# Designing a minibinder against nucleoside 2-deoxyribosyltransferase

The target, a bacterial nucleoside 2-deoxyribosyltransferase: MKPQKKIFVICPVRIADDATRRKLEAYKQKLEAEGHEVHMPHLDTNQEAGGYAICMQNMKAMLKADEIHIFFNPISYGIHFDLGMTFLACYFDDKKVIKVIENPETCEEDGQRKAPLFSSFSQLLEYWEKKQEEKLAIK

The starting 77-residue minibinder: MSEAEKEELLRMADEALAELEARYREAKRNGSSGAIIRLLRRTVKALKISIILLRDYLSDEPYSPPEDYEDFDDYLN

Co-folded model of the target and the binder:
């Protein structure tokens, strides 16, 4: 049996539409079915806890996580905040794995595309810069 | 966790902030894209706030944050 992992998922909460929420719940269920422990924010809990308490809970979960999975949204201010916490967490523990999960095209597992894995924050920054340049080139 | 371990974590956090700030300055000097500059600036701000949270977390005292901590709502997803 493979060792269970603790996984923190950075994802939209307040701006997620119903389709996105269903995808996130399905992703969480998939990881739990594989035996992993998953921390994924849920809208109902966050609204009653207050921002400080929610950020503290997220930081604690991220520090304990073996892997950080990022549902990338370049417009989301919240993902930029979570990236600061990610930098700190990875600075404390260089064995953490970062996995950037884009929208459905990136999550295809038929051997065509896989979510990129990064072993350093510099690699993550290079990935984001390439994604931004690709978006500009499409114009 | 011992006081020495807590102090080491806080020292590492300050070192991490200095490293990220250096990456931000290097990106500006090297003419990185505006998107990357903006990402680094926001990430530096987020790291500073994360260090505040870390310091509170490492405190052994019960914590009741001031009511003006509502600024943390700006950092939710």
């Amino acid at each position: 049996m493979k060792p269970q992992k603790k996984i923190f998922v950075i994802c939209p909460v307040r701006i997620a539409d119903d389709a996105t929420r269903r995808k996130l719940e399905a992703y969480k269920q998939k990881l739990e079915a594989e035996g992993h422990e998953v921390h994924m924010p849920h809208l109902d809990t966050n609204q009653e806890a207050g921002g400080y308490a929610i950020c503290m809970q997220n930081m604690k979960a991220m520090l304990k996580a073996d892997e950080i999975h990022i549902f990338f949204n370049p417009i989301s201010y919240g993902i930029h905040f979570d990236l600061g916490m990610t930098f700190l967490a990875c600075y404390f523990d260089d064995k953490k794995v970062i996995k950037v999960i884009e929208n459905p095209e990136t999550c295809e597992e038929d051997g065509q595309r896989k979510a990129p894995l990064f072993s350093s924050f510099s690699q993550l920054l290079e990935y984001w810069e390439k994604k931004q340049e690709e978006k500009l080139a499409i114009k | 966790m011992s006081e020495a371990e807590k102090e080491e974590l806080l020292r590492m956090a300050d070192e991490a902030l200095a490293e990220l700030e250096a990456r931000y300055r290097e990106a500006k000097r090297n003419g990185s894209s505006g998107a990357i500059i903006r990402l680094l600036r926001r990430t530096v701000k987020a790291l500073k706030i994360s260090i505040i949270l870390l310091r509170d977390y490492l405190s052994d005292e019960p914590y009741s944050p001031p009511e003006d901590y509502e600024d943390f709502d700006d950092y939710l997803n």

The site is mostly helical and rich in aromatic and other nonpolar side chains, including target Y52, M59, F81, F87, Y91, F92 and L125, with loop residues such as R14 alongside. The binder meets it with two long helices, a short third helix and a C-terminal loop.

Nothing here is measured: every structure and outcome is a computed prediction. Each mutant is made from, and compared with, the working design, meaning the best one so far. Residues belong to the binder unless marked as the target's.

## 1. What does L20K/F72T do to the interaction with the target?

It is predicted to loosen it greatly, and no reliable bound arrangement emerges. In the starting design, L20 in helix 1 rests on target F87, while F72 in the C-terminal loop covers target G51, Y52 and C55. Both give way to more polar side chains, so lost nonpolar packing is a likely cause, though this mutant cannot apportion the blame.

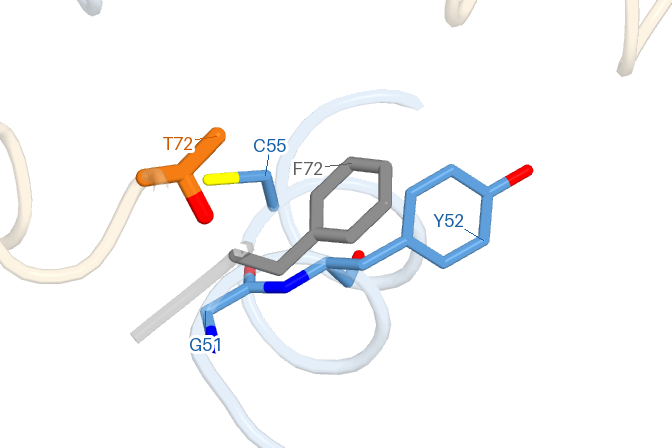
F72T beside target G51, Y52 and C55, with the old side chain gray, the new one orange and target residues blue. Here and below, any dashes link polar atoms that lie close in one sampled model; the text goes by what most predictions agree on, which may be fewer bonds.

## 2. How is binding affected by E15R/I49P?

Hardly at all, by the prediction. In helix 1, R15 still lies against target Y91 but lacks the glutamate's hydrogen bond to it. In helix 2, P49 touches target F81 as isoleucine does. Proline usually strains a helix, so this tolerance deserves caution. Neither change is kept.

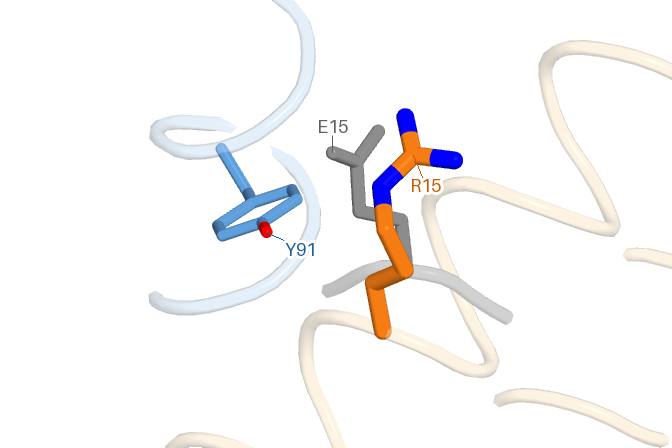
E15R beside target Y91.

## 3. Does the binder bind worse than the working design after R42K/L76N?

Yes, it is predicted to bind worse. K42 in helix 2 preserves the contact with target H80. In the C-terminal loop, N76 still touches target I54 but loses leucine's packing on target G51 and its backbone hydrogen bond to target R14. Neighboring N77 loses hydrogen bonds to target C11, R14 and D82. This suggests a disturbed loop, although neither change is tested alone.

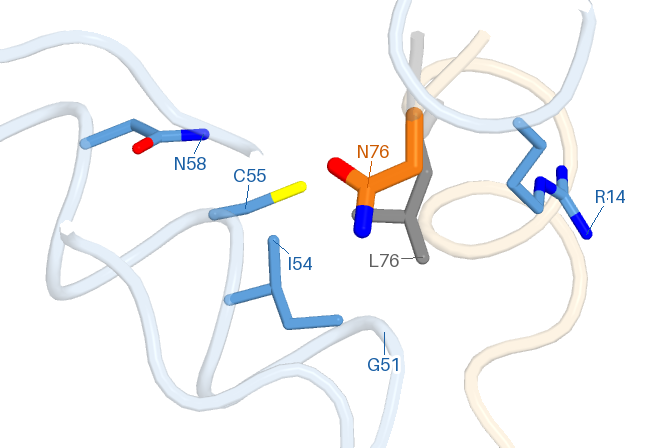
L76N among target R14, G51, I54, C55 and N58.

## 4. Is N30R/P66A affinity-enhancing, affinity-reducing or neutral?

Affinity-enhancing, as modelled. N30 in helix 1 has no stable contact with the target, whereas the longer, positively charged arginine forms a salt bridge with target E129. Position 66 in helix 3 makes no lasting contact as either proline or alanine. The salt bridge is a plausible explanation, but the two changes arrive together. Both enter the working design.

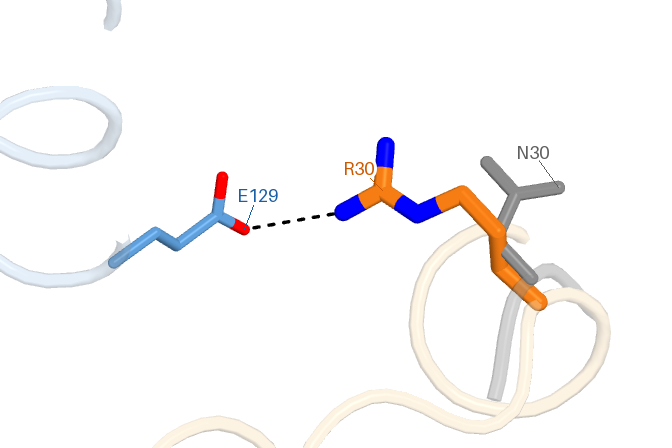
N30R near target E129, with the old binder laid onto the new pose.

## 5. What does L53A do to the interaction?

It loosens the modelled interaction. From helix 2, L53 reaches target Y52, C55, M56 and M59, while alanine reaches only M59. A lone methyl group probably leaves this nonpolar patch underfilled, and contacts gained elsewhere do not make up for it.

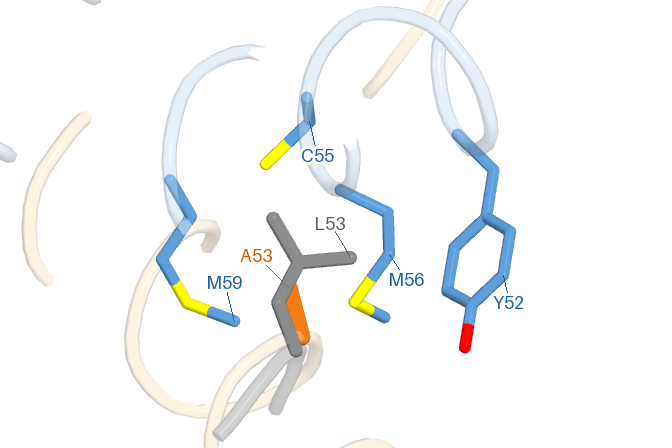
L53A among target Y52, C55, M56 and M59.

## 6. How does L53A/N77Q affect binding?

Negatively, in the prediction. A53 again retains only target M59. The C-terminal N77 just brushes target R14 and I79 in the current working design, and glutamine brushes only R14. Since L53A is unfavorable alone, this mutant says little about position 77, except that glutamine offers no rescue.

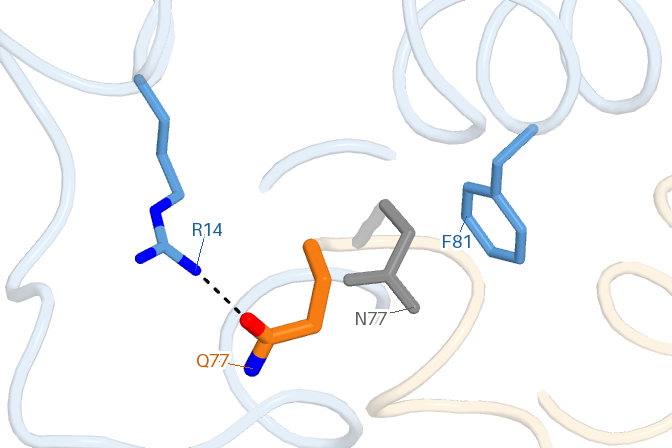
N77Q near target R14 and F81.

## 7. Is T43S/I49L a worse binder than the working design?

Yes, its predicted binding is weaker. T43 in helix 2 sits against target L83 and F121, but serine, one methyl group smaller, merely grazes target H80, L83 and G84. L49 picks up target F81, which I49 does not steadily touch in this working design, while S50 loses target M85. Thinner packing at position 43 may outweigh the gain at 49.

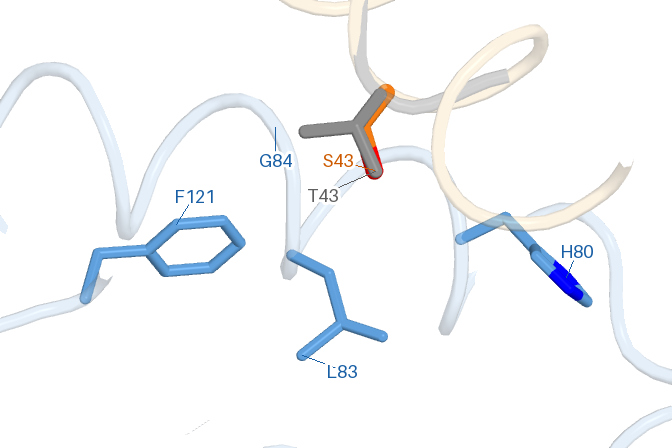
T43S among target H80, L83, G84 and F121.

## 8. Does N77Q alone enhance affinity, reduce it or leave it unchanged?

It reduces predicted affinity. Yet where asparagine makes only glancing contacts, the longer glutamine lies against target V13, P41 and D82, hydrogen-bonds to D82 and pairs its backbone with that of target R14. These contacts do not explain the result, a reminder that a busier interface need not be a better one.

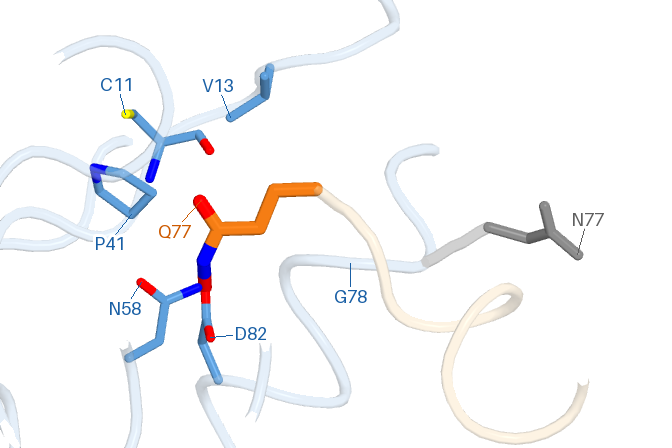
N77Q near target C11, V13, P41 and D82, with the old binder laid onto the new pose.

## 9. What does M12E/R23K do to the interaction?

Nothing notable; the predicted interaction holds. Both positions are in helix 1. E12 keeps methionine's contact with target F92 but not with target Y91. K23 maintains arginine's hydrogen bond to target S122, with less packing around it. These small losses appear tolerable, but the working design stays as it is.

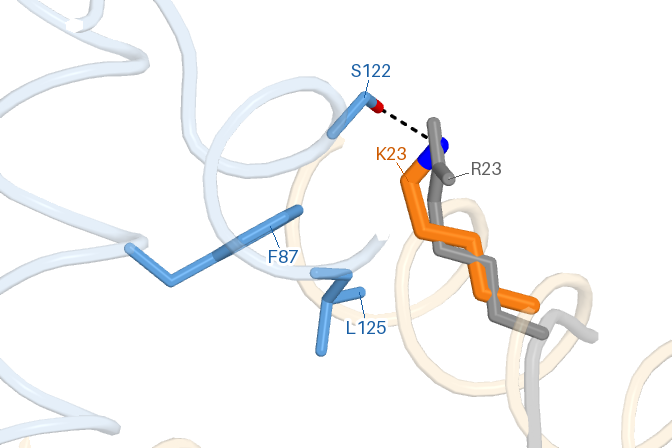
R23K near target F87, S122 and L125.

## 10. How is binding affected by T43Q?

It is expected to suffer. Glutamine gives up threonine's packing on target L83 and F121 and only skims target L83 and G84. The salt bridge from R30 to target E129 also disappears. A polar amide seems a poor match for this largely nonpolar spot, despite the extra length.

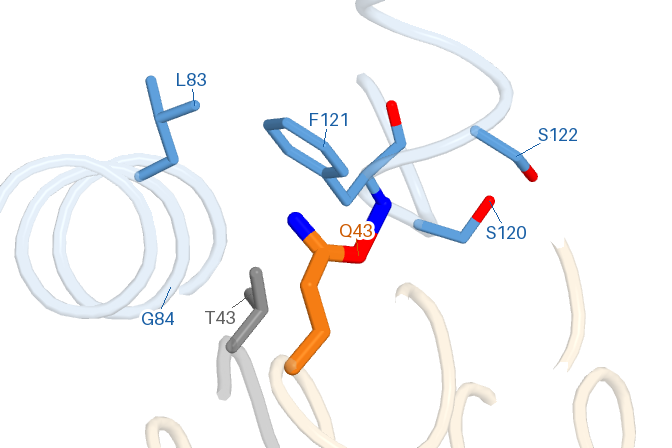
T43Q near target L83, G84, F121 and S122.

## 11. Does T43S alone make the binder worse than the working design?

Yes, it binds worse in the model. Serine again trades firm contact with target L83 and F121 for light touches on target H80, L83 and G84. The change is thus unfavorable without I49L, which suggests that threonine's methyl group supplies useful packing.

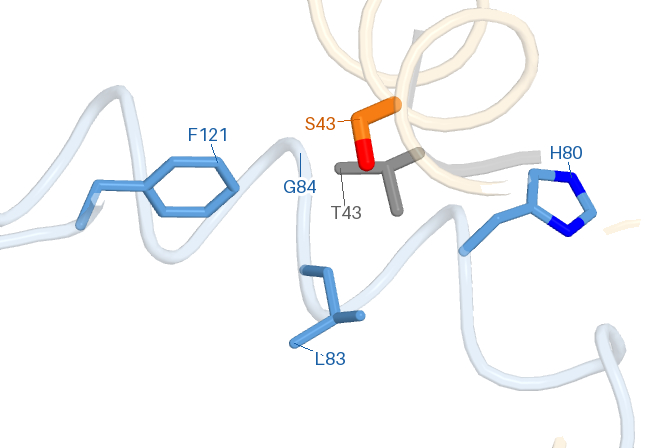
T43S on its own among target H80, L83, G84 and F121.

## 12. Is I37V affinity-enhancing, affinity-reducing or neutral?

Neutral, as computed. Neither isoleucine nor valine at this helix 2 position makes steady contact with the target, so trimming one carbon probably matters little. T43 loses touch with target F121, without a clear cost. The change is not kept.

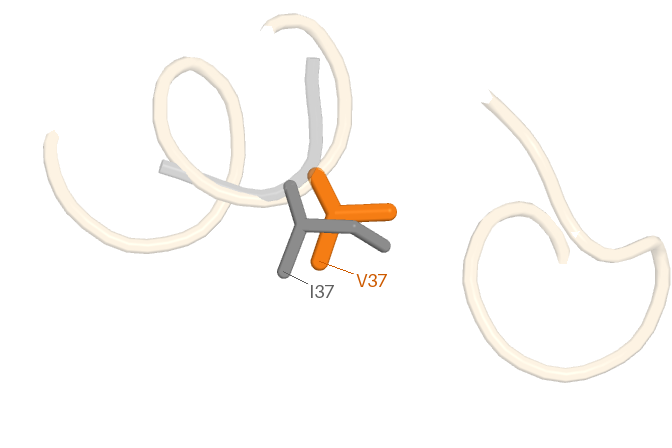
I37V, with no target residue close enough to be drawn.

## 13. What does F72Q do to the interaction?

It loosens the predicted interaction sharply. The ring that covers target G51, Y52 and C55 becomes a flexible polar side chain that only grazes target G50. L76 also comes away from target G51 and I54, so phenylalanine may help seat the surrounding loop as well.

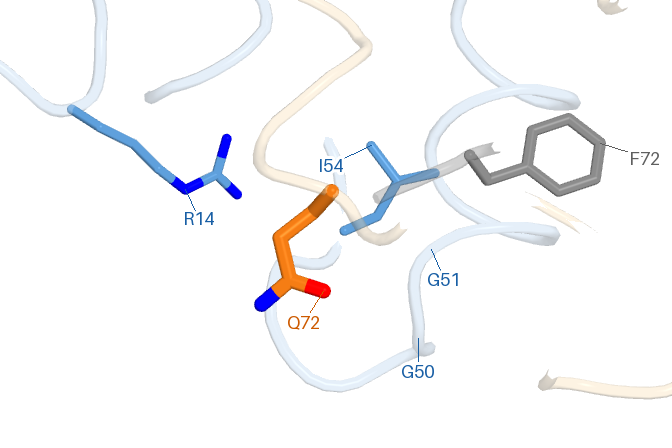
F72Q near target R14, G50, G51 and I54, with the old binder laid onto the new pose.

## 14. How does F72V affect binding?

Very negatively, according to the model. Valine still touches target G51 and C55 but misses target Y52. D56 also loses its packing on that tyrosine, and the R30 salt bridge goes. Nonpolar character alone seems insufficient: the poor results with threonine, glutamine and valine all fit a need for a broad ring.

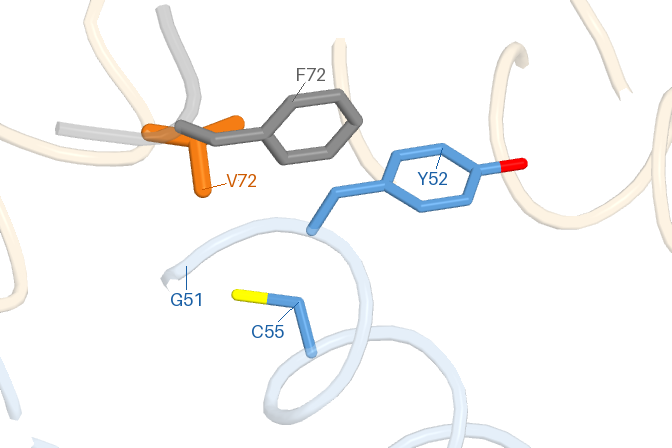
F72V beside target G51, Y52 and C55.

## 15. Is the binder worse than the working design after L20D?

Yes, weaker binding is predicted. Aspartate remains against target F87, but it puts a negative charge where leucine offers a nonpolar surface. R23 loses packing on target S122, and T43 on target L83. Shielding a charge from water is costly, which could explain this result and contribute to that of L20K/F72T.

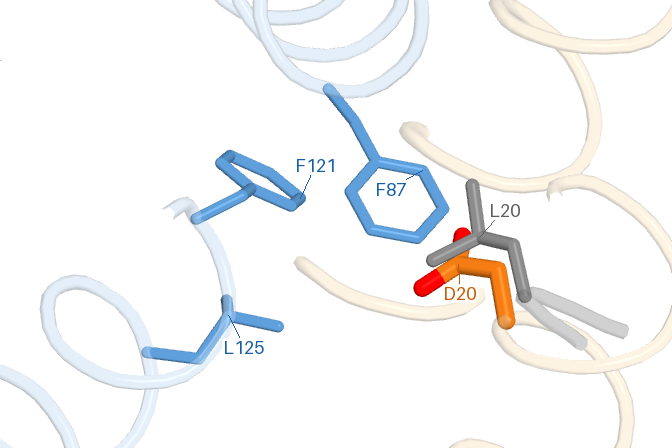
L20D near target F87, F121 and L125.

## 16. Does Y57H/D74N enhance affinity, reduce it or leave it unchanged?

It leaves predicted affinity about the same. In helix 2, histidine covers target M56, M59 and K60 just as tyrosine does, suggesting that a smaller ring suffices. Loop position 74 has no lasting target contact before or after. Neither change is carried forward.

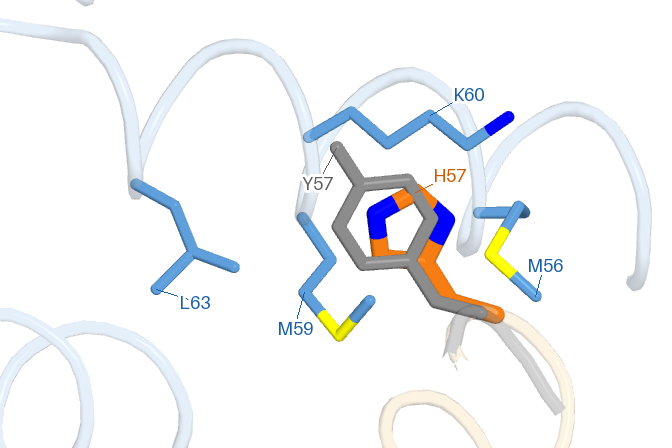
Y57H beside target M56, M59, K60 and L63.

## 17. What does T43L do to the interaction?

It is predicted to tighten it. Leucine retains threonine's contacts with target L83 and F121 and adds target H80. Elsewhere, E15 hydrogen-bonds to target Y91 and I36 meets target Q132. Set beside serine and glutamine, leucine suggests that this spot rewards bulk when it is nonpolar. The change joins the working design.

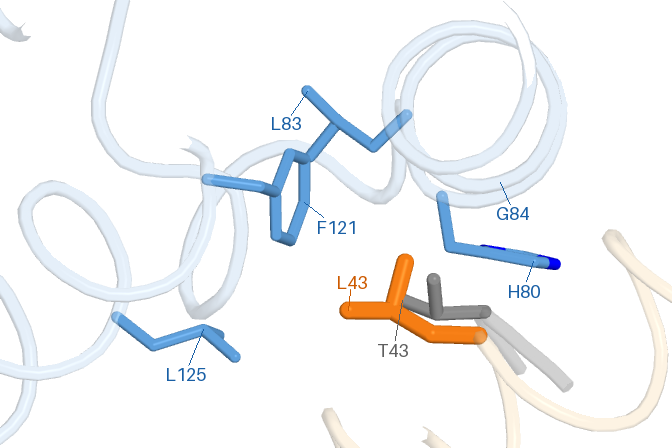
T43L among target H80, L83, G84, F121 and L125.

## What does this target want from a binder?

The best design overall is N30R/T43L/P66A, with a confidently modelled interface and far better predicted binding than the start.

Its sequence: MSEAEKEELLRMADEALAELEARYREAKRRGSSGAIIRLLRRLVKALKISIILLRDYLSDEPYSPAEDYEDFDDYLN

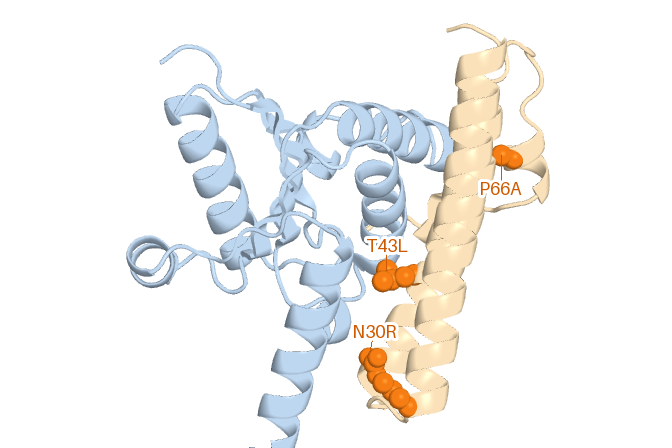
The final complex, with the target pale blue, the binder pale orange and side chains that differ from the start as orange spheres.

The predictions favor well-fitted nonpolar side chains at four positions: phenylalanine at 72 over target G51, Y52 and C55; leucine at 53 against target Y52, C55 and M59; leucine at 43 against target H80, L83 and F121; and leucine at 20 on target F87. They also favor arginine at 30 opposite target E129 and retaining leucine at 76, though each is tested only alongside another change. Positions 12, 15, 23, 37, 49, 57 and 74 look more forgiving for the replacements tried.

The predictions argue against a negative charge at 20, serine or glutamine at 43, shrinking L53, lengthening N77 to glutamine and, most strongly, giving up the ring at 72.